Biochemist: The target is the bacterial regulatory protein RecX: MENDAYKELSKQYSRRFGKIAVDKRFIMTEELKVAMAEQIEDDISNKPHRLIGQILLEKGWMTDEQIEIVLRELHNVDD

The starting nanobody, numbered sequentially along its chain, is: QVQLVESGGGLVQPGGRLRLSCAASGFSFKIIMMQWYRQSPGTERELVAAILVVSRPQDYGDSVKGRFTISRDNAKTTVYLEMNSLKPEDTATYYCSATIVTGSYWGRGTQVTVSS

Modelled complex:
């Protein structure tokens, strides 16, 4: 279902999302590294691709509210 | 009441062009990415084009590079697919998709038929 274009855009998003989440101290750098590695491992293993925020939610490392804060900042910076 | 509504499909001759639109409404969650997929009977759905709503990078499936362009309006509620140099192989139902943190939503599709 996914192809390289979708996954590549998702990886670009993950880097920017992650930087803001760490800067706001919602997660530690180590937690971001683990989540990004899991995203890559899912792709290598042909498992369904998850966006970085979904992985962080499922691990209990970010809340819905924290994710919303990061997304609002992403939209404000790029708009 | 999340909704994605595709429009702009139709019958066109080879070499022609069409512009598809996808209007997103009712999303209380921030949309991260929007995409166009297509599917012909008896085949799997194929990604045609995708665009990140933030920062605006975009990418395309190999079969449409150079011929199709994805774009979005400034309000981030509508995405477009400009299709040029259409071929019979482009005949398919085209679906819009919007991706939020936890998954994707899909429209009902619009038919594009390229035939003499």
């Amino acid at each position: 279902m996914e192809n390289d274009a979708y996954k590549e855009l998702s990886k670009q998003y993950s880097r920017r999302f992650g930087k803001i989440a760490v800067d706001k101290r919602f997660i530690m750098t180590e937690e971001l590294k683990v989540a990004m590695a899991e995203q890559i491992e899912d792709d290598i293993s042909n498992k369904p691709h998850r966006l970085i925020g979904q992985i962080l939610l499922e691990k209990g490392w970010m809340t819905d509210e924290q994710i919303e804060i990061v997304l609002r900042e992403l939209h404000n910076v790029d708009d | 009441q999340v909704q994605l509504v595709e429009s702009g499909g139709g019958l066109v001759q080879p070499g022609g062009r069409l512009r598809l639109s996808c209007a997103a409404s009712g999303f209380s969650f921030k949309i991260i990415m929007m995409q166009w997929y297509r599917q012909s009977p008896g085949t799997e759905r194929e990604l045609v084009a995708a665009i990140l709503v933030v920062s605006r990078p975009q990418d395309y499936g190999d079969s449409v590079k150079g011929r199709f362009t994805i774009s979005r309006d400034n309000a981030k509620t509508t995405v477009y697919l400009e299709m040029n140099s259409l071929k019979p192989e482009d005949t398919a139902t085209y679906y819009c998709s919007a991706t939020i943190v936890t998954g994707s939503y899909w429209g009902r599709g619009t038919q594009v038929t390229v035939s003499s």

Structural biologist: Every structure and outcome here is predicted, not measured.

Biochemist: What do V53→N and V101→M do to the nanobody?

Structural biologist: The mutant scores level with the start, which remains the current lead. In CDR3, M101 keeps valine's contacts with target G53 and I67, adding packing and a backbone hydrogen bond to Q54. Position 53 only grazes target H75 either way. In CDR1, F29 gains contacts while K30 and I32 lose some, so the changes may cancel.

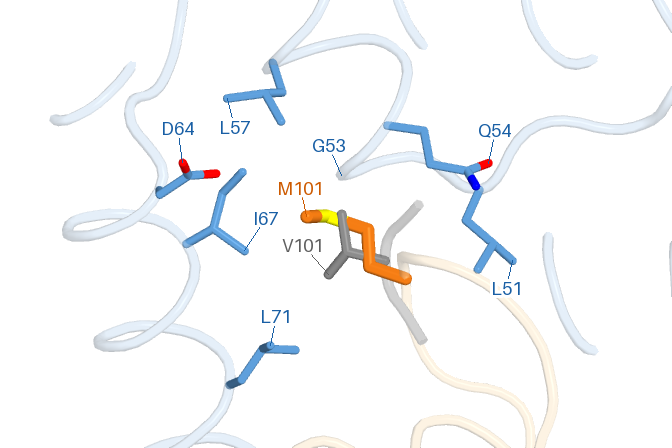
V101→M, old side chain gray and new orange, with target residues including G53, Q54 and I67 in blue. The close-ups each come from a single predicted structure, whose polar contacts are dashed; the description keeps to bonds found in a majority of the models.

Biochemist: What about V53→T with S55→N?

Structural biologist: That comes out far behind in the prediction. The original CDR2 residues only brush target H75, R16 and D78, and the mutant has no reliable placement, so contacts don't explain the drop.

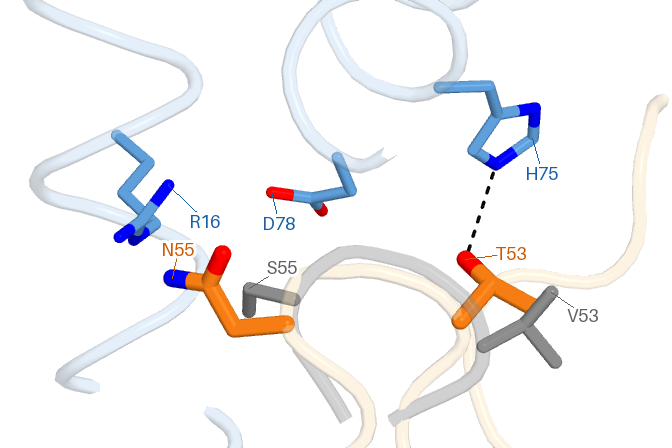
S55→N and V53→T beside target R16, H75 and D78.

Biochemist: And S28→R, A50→S and L52→E?

Structural biologist: A much weaker binder is expected, with no convincing complex. Binder S28 and A50 make little or no contact, but L52 rests against target L9 and Y13. Putting a charge on that hydrophobic patch is the likeliest cost.

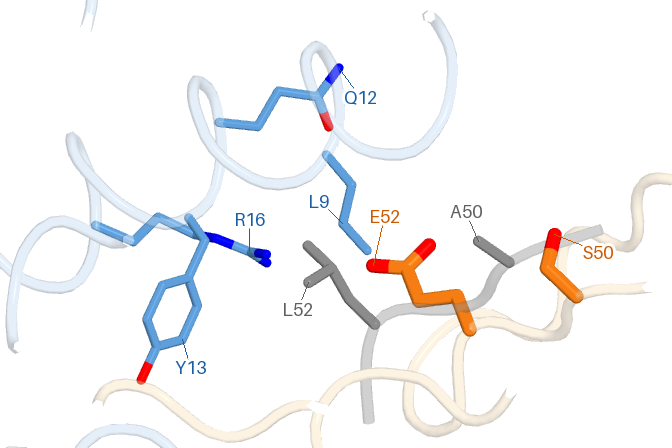
L52→E and A50→S with target L9, Q12, Y13 and R16.

Biochemist: How about L52→K with T99→Y?

Structural biologist: It scores far below the current lead and cannot be placed reliably. Lysine brings charge to the same patch, while tyrosine may be too bulky where threonine meets target L51. Either could be responsible.

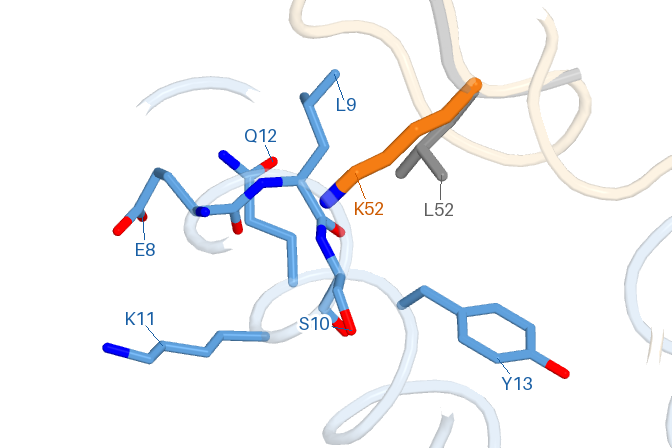
L52→K, overlaid on the earlier design's pose, near target L9, Q12 and Y13.

Biochemist: What happens with V54→A and S55→F?

Structural biologist: This mutant comes out ahead in the prediction and becomes the current lead. Where serine hardly reaches the target, F55 lies against its R16, L74 and D78, with a backbone hydrogen bond to D78. Binder A54 keeps target H75 and adds L74, and binder I31 gains a backbone hydrogen bond to H75. Broader coverage of this helix end may help, though neither substitution is isolated.

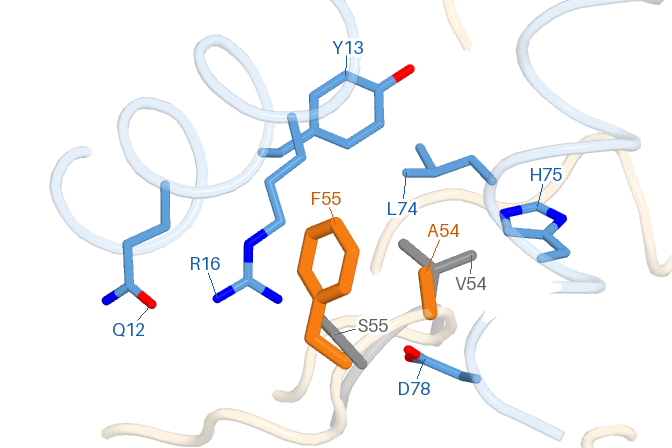
S55→F and V54→A with target R16, L74, H75 and D78.

Biochemist: And adding K30→F and P57→V?

Structural biologist: That is expected to be a stronger binder, so both carry forward. Position 30 trades a salt bridge with target E68 for packing against L71, R72 and H75, a plausible seat for an aromatic ring. V57 touches target L9 and Q12 more lightly than proline does. The new packing may outweigh the losses, but replacing proline could also relax CDR2.

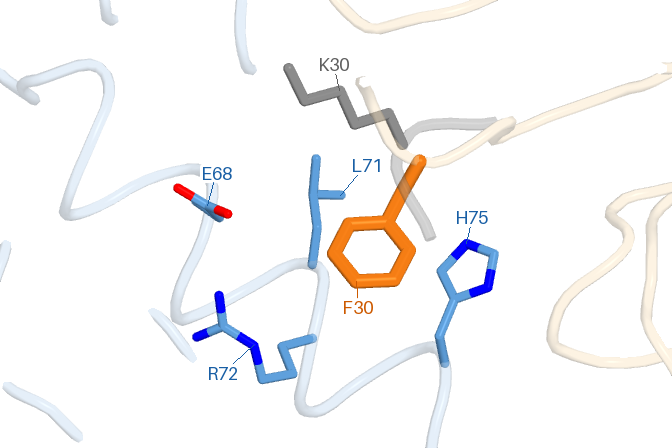
K30→F with target E68, L71, R72 and H75.

Biochemist: What of F30→R, F55→S and Q58→A?

Structural biologist: The mutant scores above the current lead and replaces it. R30 restores the salt bridge to target E68, while neighbouring F29 takes over the surface of target L71, R72 and H75. Having both charge pairing and aromatic packing may be the advantage. Reverting to S55 gives up packing on target R16 and L74, and position 58 still only skims target L9. No substitution can take sole credit.

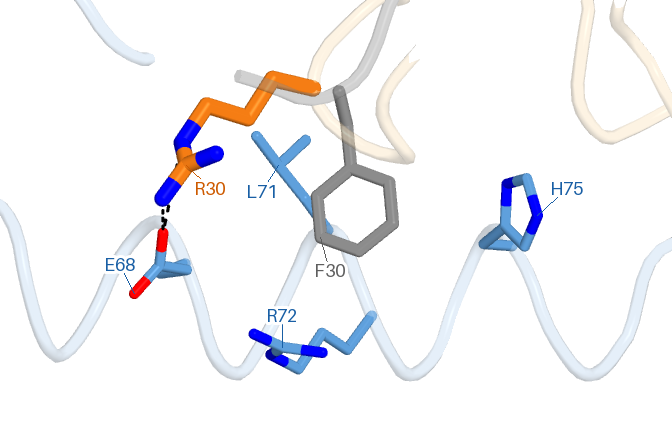
F30→R with target E68, L71, R72 and H75.

Biochemist: How do F29→D and S55→N fare?

Structural biologist: They score about even, and the current lead stays. Position 29 exchanges its ring packing for a backbone hydrogen bond to target H75, and R30 loses its salt bridge. Perhaps in compensation, N55 settles against target D78 and binder I31 gains a backbone hydrogen bond to target H75.

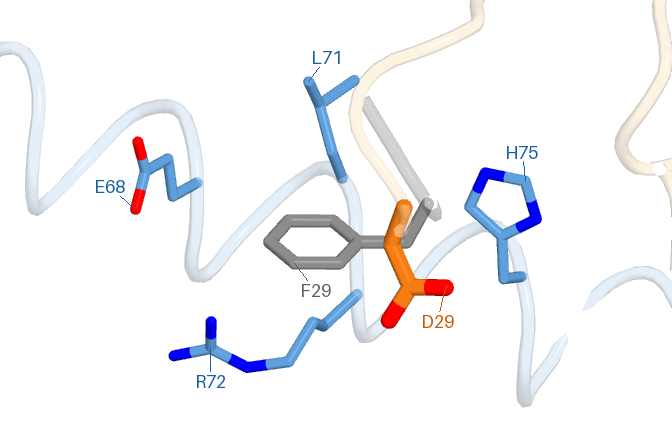
F29→D with target E68, L71, R72 and H75.

Biochemist: And I51→T with V101→M?

Structural biologist: The prediction puts that far behind. Both positions keep their target partners, and only framework K76 loses packing on target H75, so contacts explain little. Since M101 is tolerated in the earlier mutant, I suspect T51, perhaps through poorer support of CDR2.

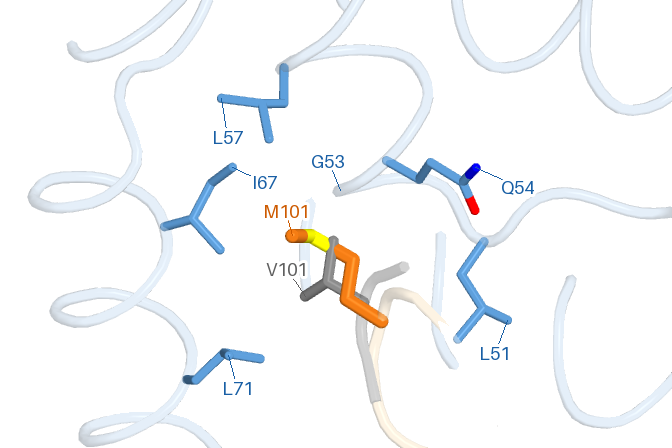
V101→M with target G53, Q54, L57 and I67.

Biochemist: What about F29→L and S55→R?

Structural biologist: This is expected to be a much weaker binder. Leucine loses the ring's packing and merely grazes target E68, although binder R30 picks up some of that surface. R55 presses against target R16, pairing like charges. Because the D29 mutant holds level without the ring, repulsion seems the better explanation.

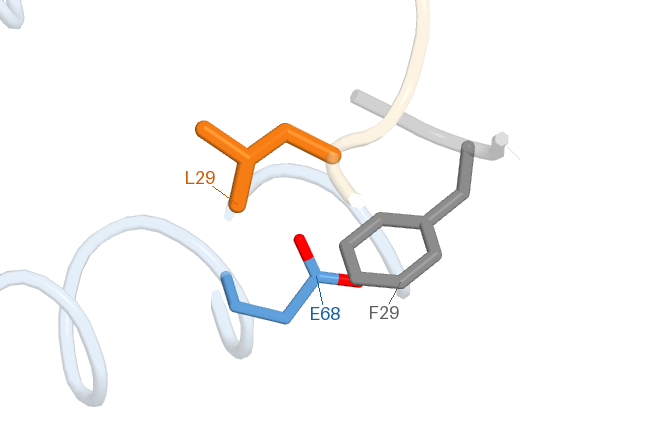
F29→L near target E68, with the old binder overlaid on the new pose.

Biochemist: And A54→R, S55→R and A58→V?

Structural biologist: They score far below the current lead, without a dependable pose. All three original residues touch the target only lightly. Two arginines near target R16 could bring crowding and repulsion, despite its acidic D78 nearby.

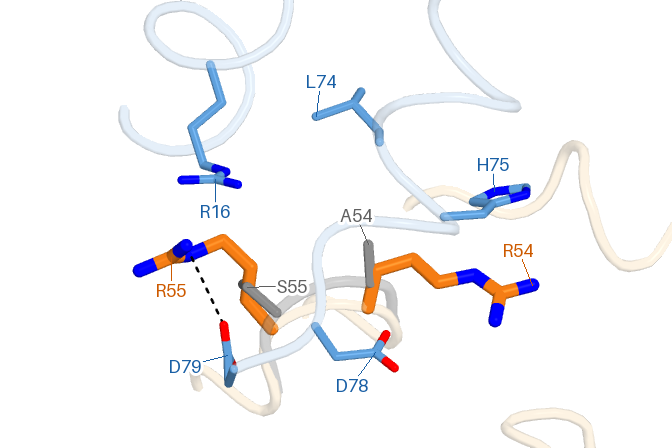
A54→R and S55→R with target R16, L74, H75 and D78.

Biochemist: What comes of A54→K, I100→M and T102→H?

Structural biologist: The mutant comes out far behind in the prediction, despite new contacts. K54 packs against target L74, H75 and D78 and hydrogen-bonds to the H75 backbone, while binder K76 loses its own hold on H75, suggesting displacement. H102 gains a hydrogen bond to target D64. M100 stays marginal beside target L51, which binder I32 no longer packs against. The losses may outweigh the gains.

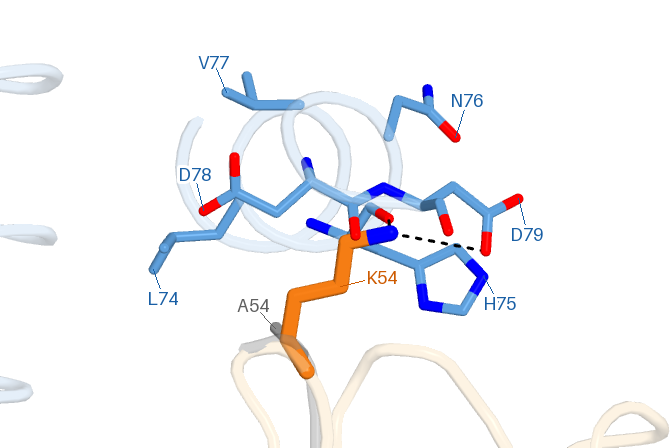
A54→K with target L74, H75 and D78.

Biochemist: How about I32→Y, L52→I and I100→E?

Structural biologist: A far weaker binder is predicted, with no trustworthy placement. Binder I32 fits among target Y13, L51 and L71, where tyrosine may be too large. Isoleucine changes the shape presented to target L9 and Y13, and E100 brings charge near target L51. Their effects can't be separated.

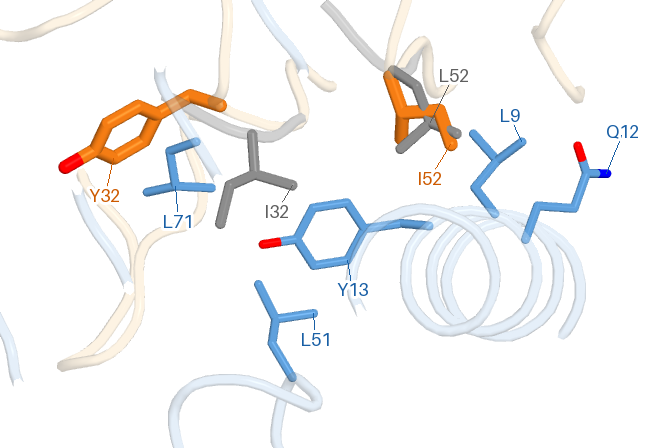
I32→Y and L52→I, overlaid on the earlier design's pose, with target L9, Y13, L51 and L71.

Biochemist: And L52→D with S55→F?

Structural biologist: That scores far below the current lead, and no clear binding mode emerges. F55 appears in earlier leads, so suspicion falls on aspartate, which is short and charged where leucine covers target L9 and Y13.

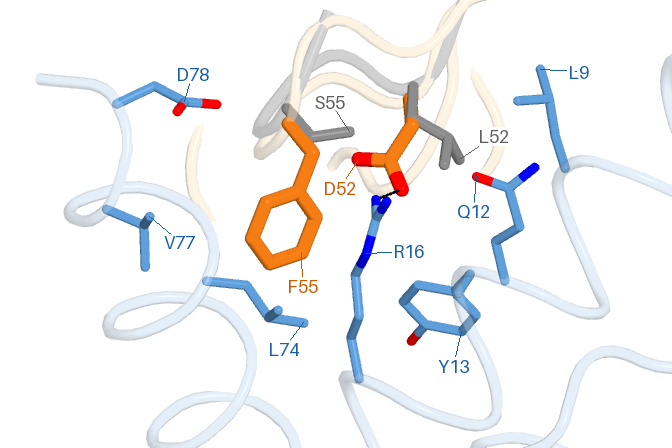
S55→F and L52→D with target L9, Y13, R16 and L74.

Biochemist: What do I51→L and T102→G give?

Structural biologist: They fall far behind in the prediction. Position 51 still only brushes target L9, and glycine loses a faint contact with target L57. Farther away, binder F29 shifts from target L71, R72 and H75 to D64. An indirect effect on loop shape is plausible, but the local contacts don't settle it.

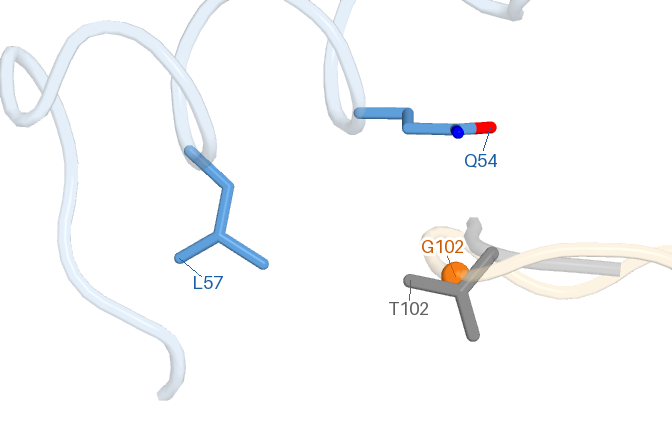
T102→G with target Q54 and L57.

Biochemist: And F29→W with V57→T?

Structural biologist: The mutant scores on a par with the current lead, which stays. Tryptophan keeps target E68 and L71 but shifts toward D64 and I67, while binder R30 covers target L71, R72 and H75. Threonine, similar in shape to valine, keeps the packing on target L9.

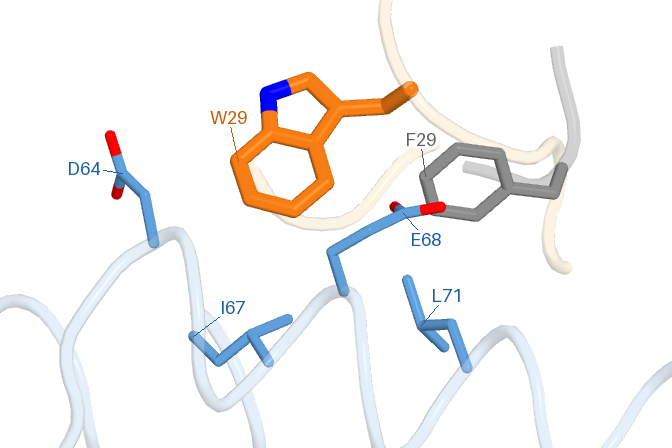
F29→W with target D64, I67, E68 and L71, the old binder overlaid on the new pose.

Biochemist: Which design is best overall?

Structural biologist: The one carrying K30→R, V54→A, P57→V and Q58→A. It has a confidently modelled interface and is expected to be a much stronger binder than the start: QVQLVESGGGLVQPGGRLRLSCAASGFSFRIIMMQWYRQSPGTERELVAAILVASRVADYGDSVKGRFTISRDNAKTTVYLEMNSLKPEDTATYYCSATIVTGSYWGRGTQVTVSS

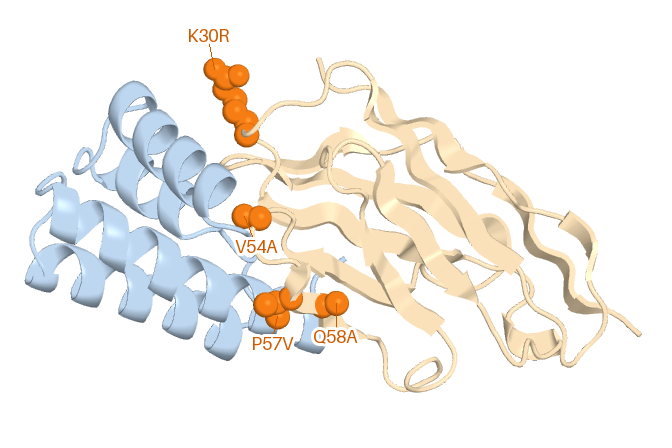
The final complex, target pale blue and binder pale orange, with side chains that differ from the start as orange spheres.

Biochemist: So what does this target want from a binder?

Structural biologist: The predictions favor a largely hydrophobic centre: binder L52 on target L9 and Y13, I32 among target Y13, L51 and L71, and M33 on target Y6 and L9. Binder Q35, L47, V57 and D59 extend the contact along the target's N-terminal region, while T99 meets target L51 and V101 covers target G53, Q54 and I67.

At the edge, they favor an aromatic residue against target L71, R72 and H75 beside a positive charge for E68, supplied by binder F29 and R30, although other arrangements score similarly. The framework contributes too, with binder R72 pairing with target D78 and binder K76 holding target H75. Small residues suit binder positions 54 and 55, and 55 also accepts phenylalanine.

The predictions disfavor charge at binder position 52, long positive side chains at 54 or 55, and possibly tyrosine at 32 or 99 or any replacement of I51. Each warning is an inference, since every mutant combines substitutions.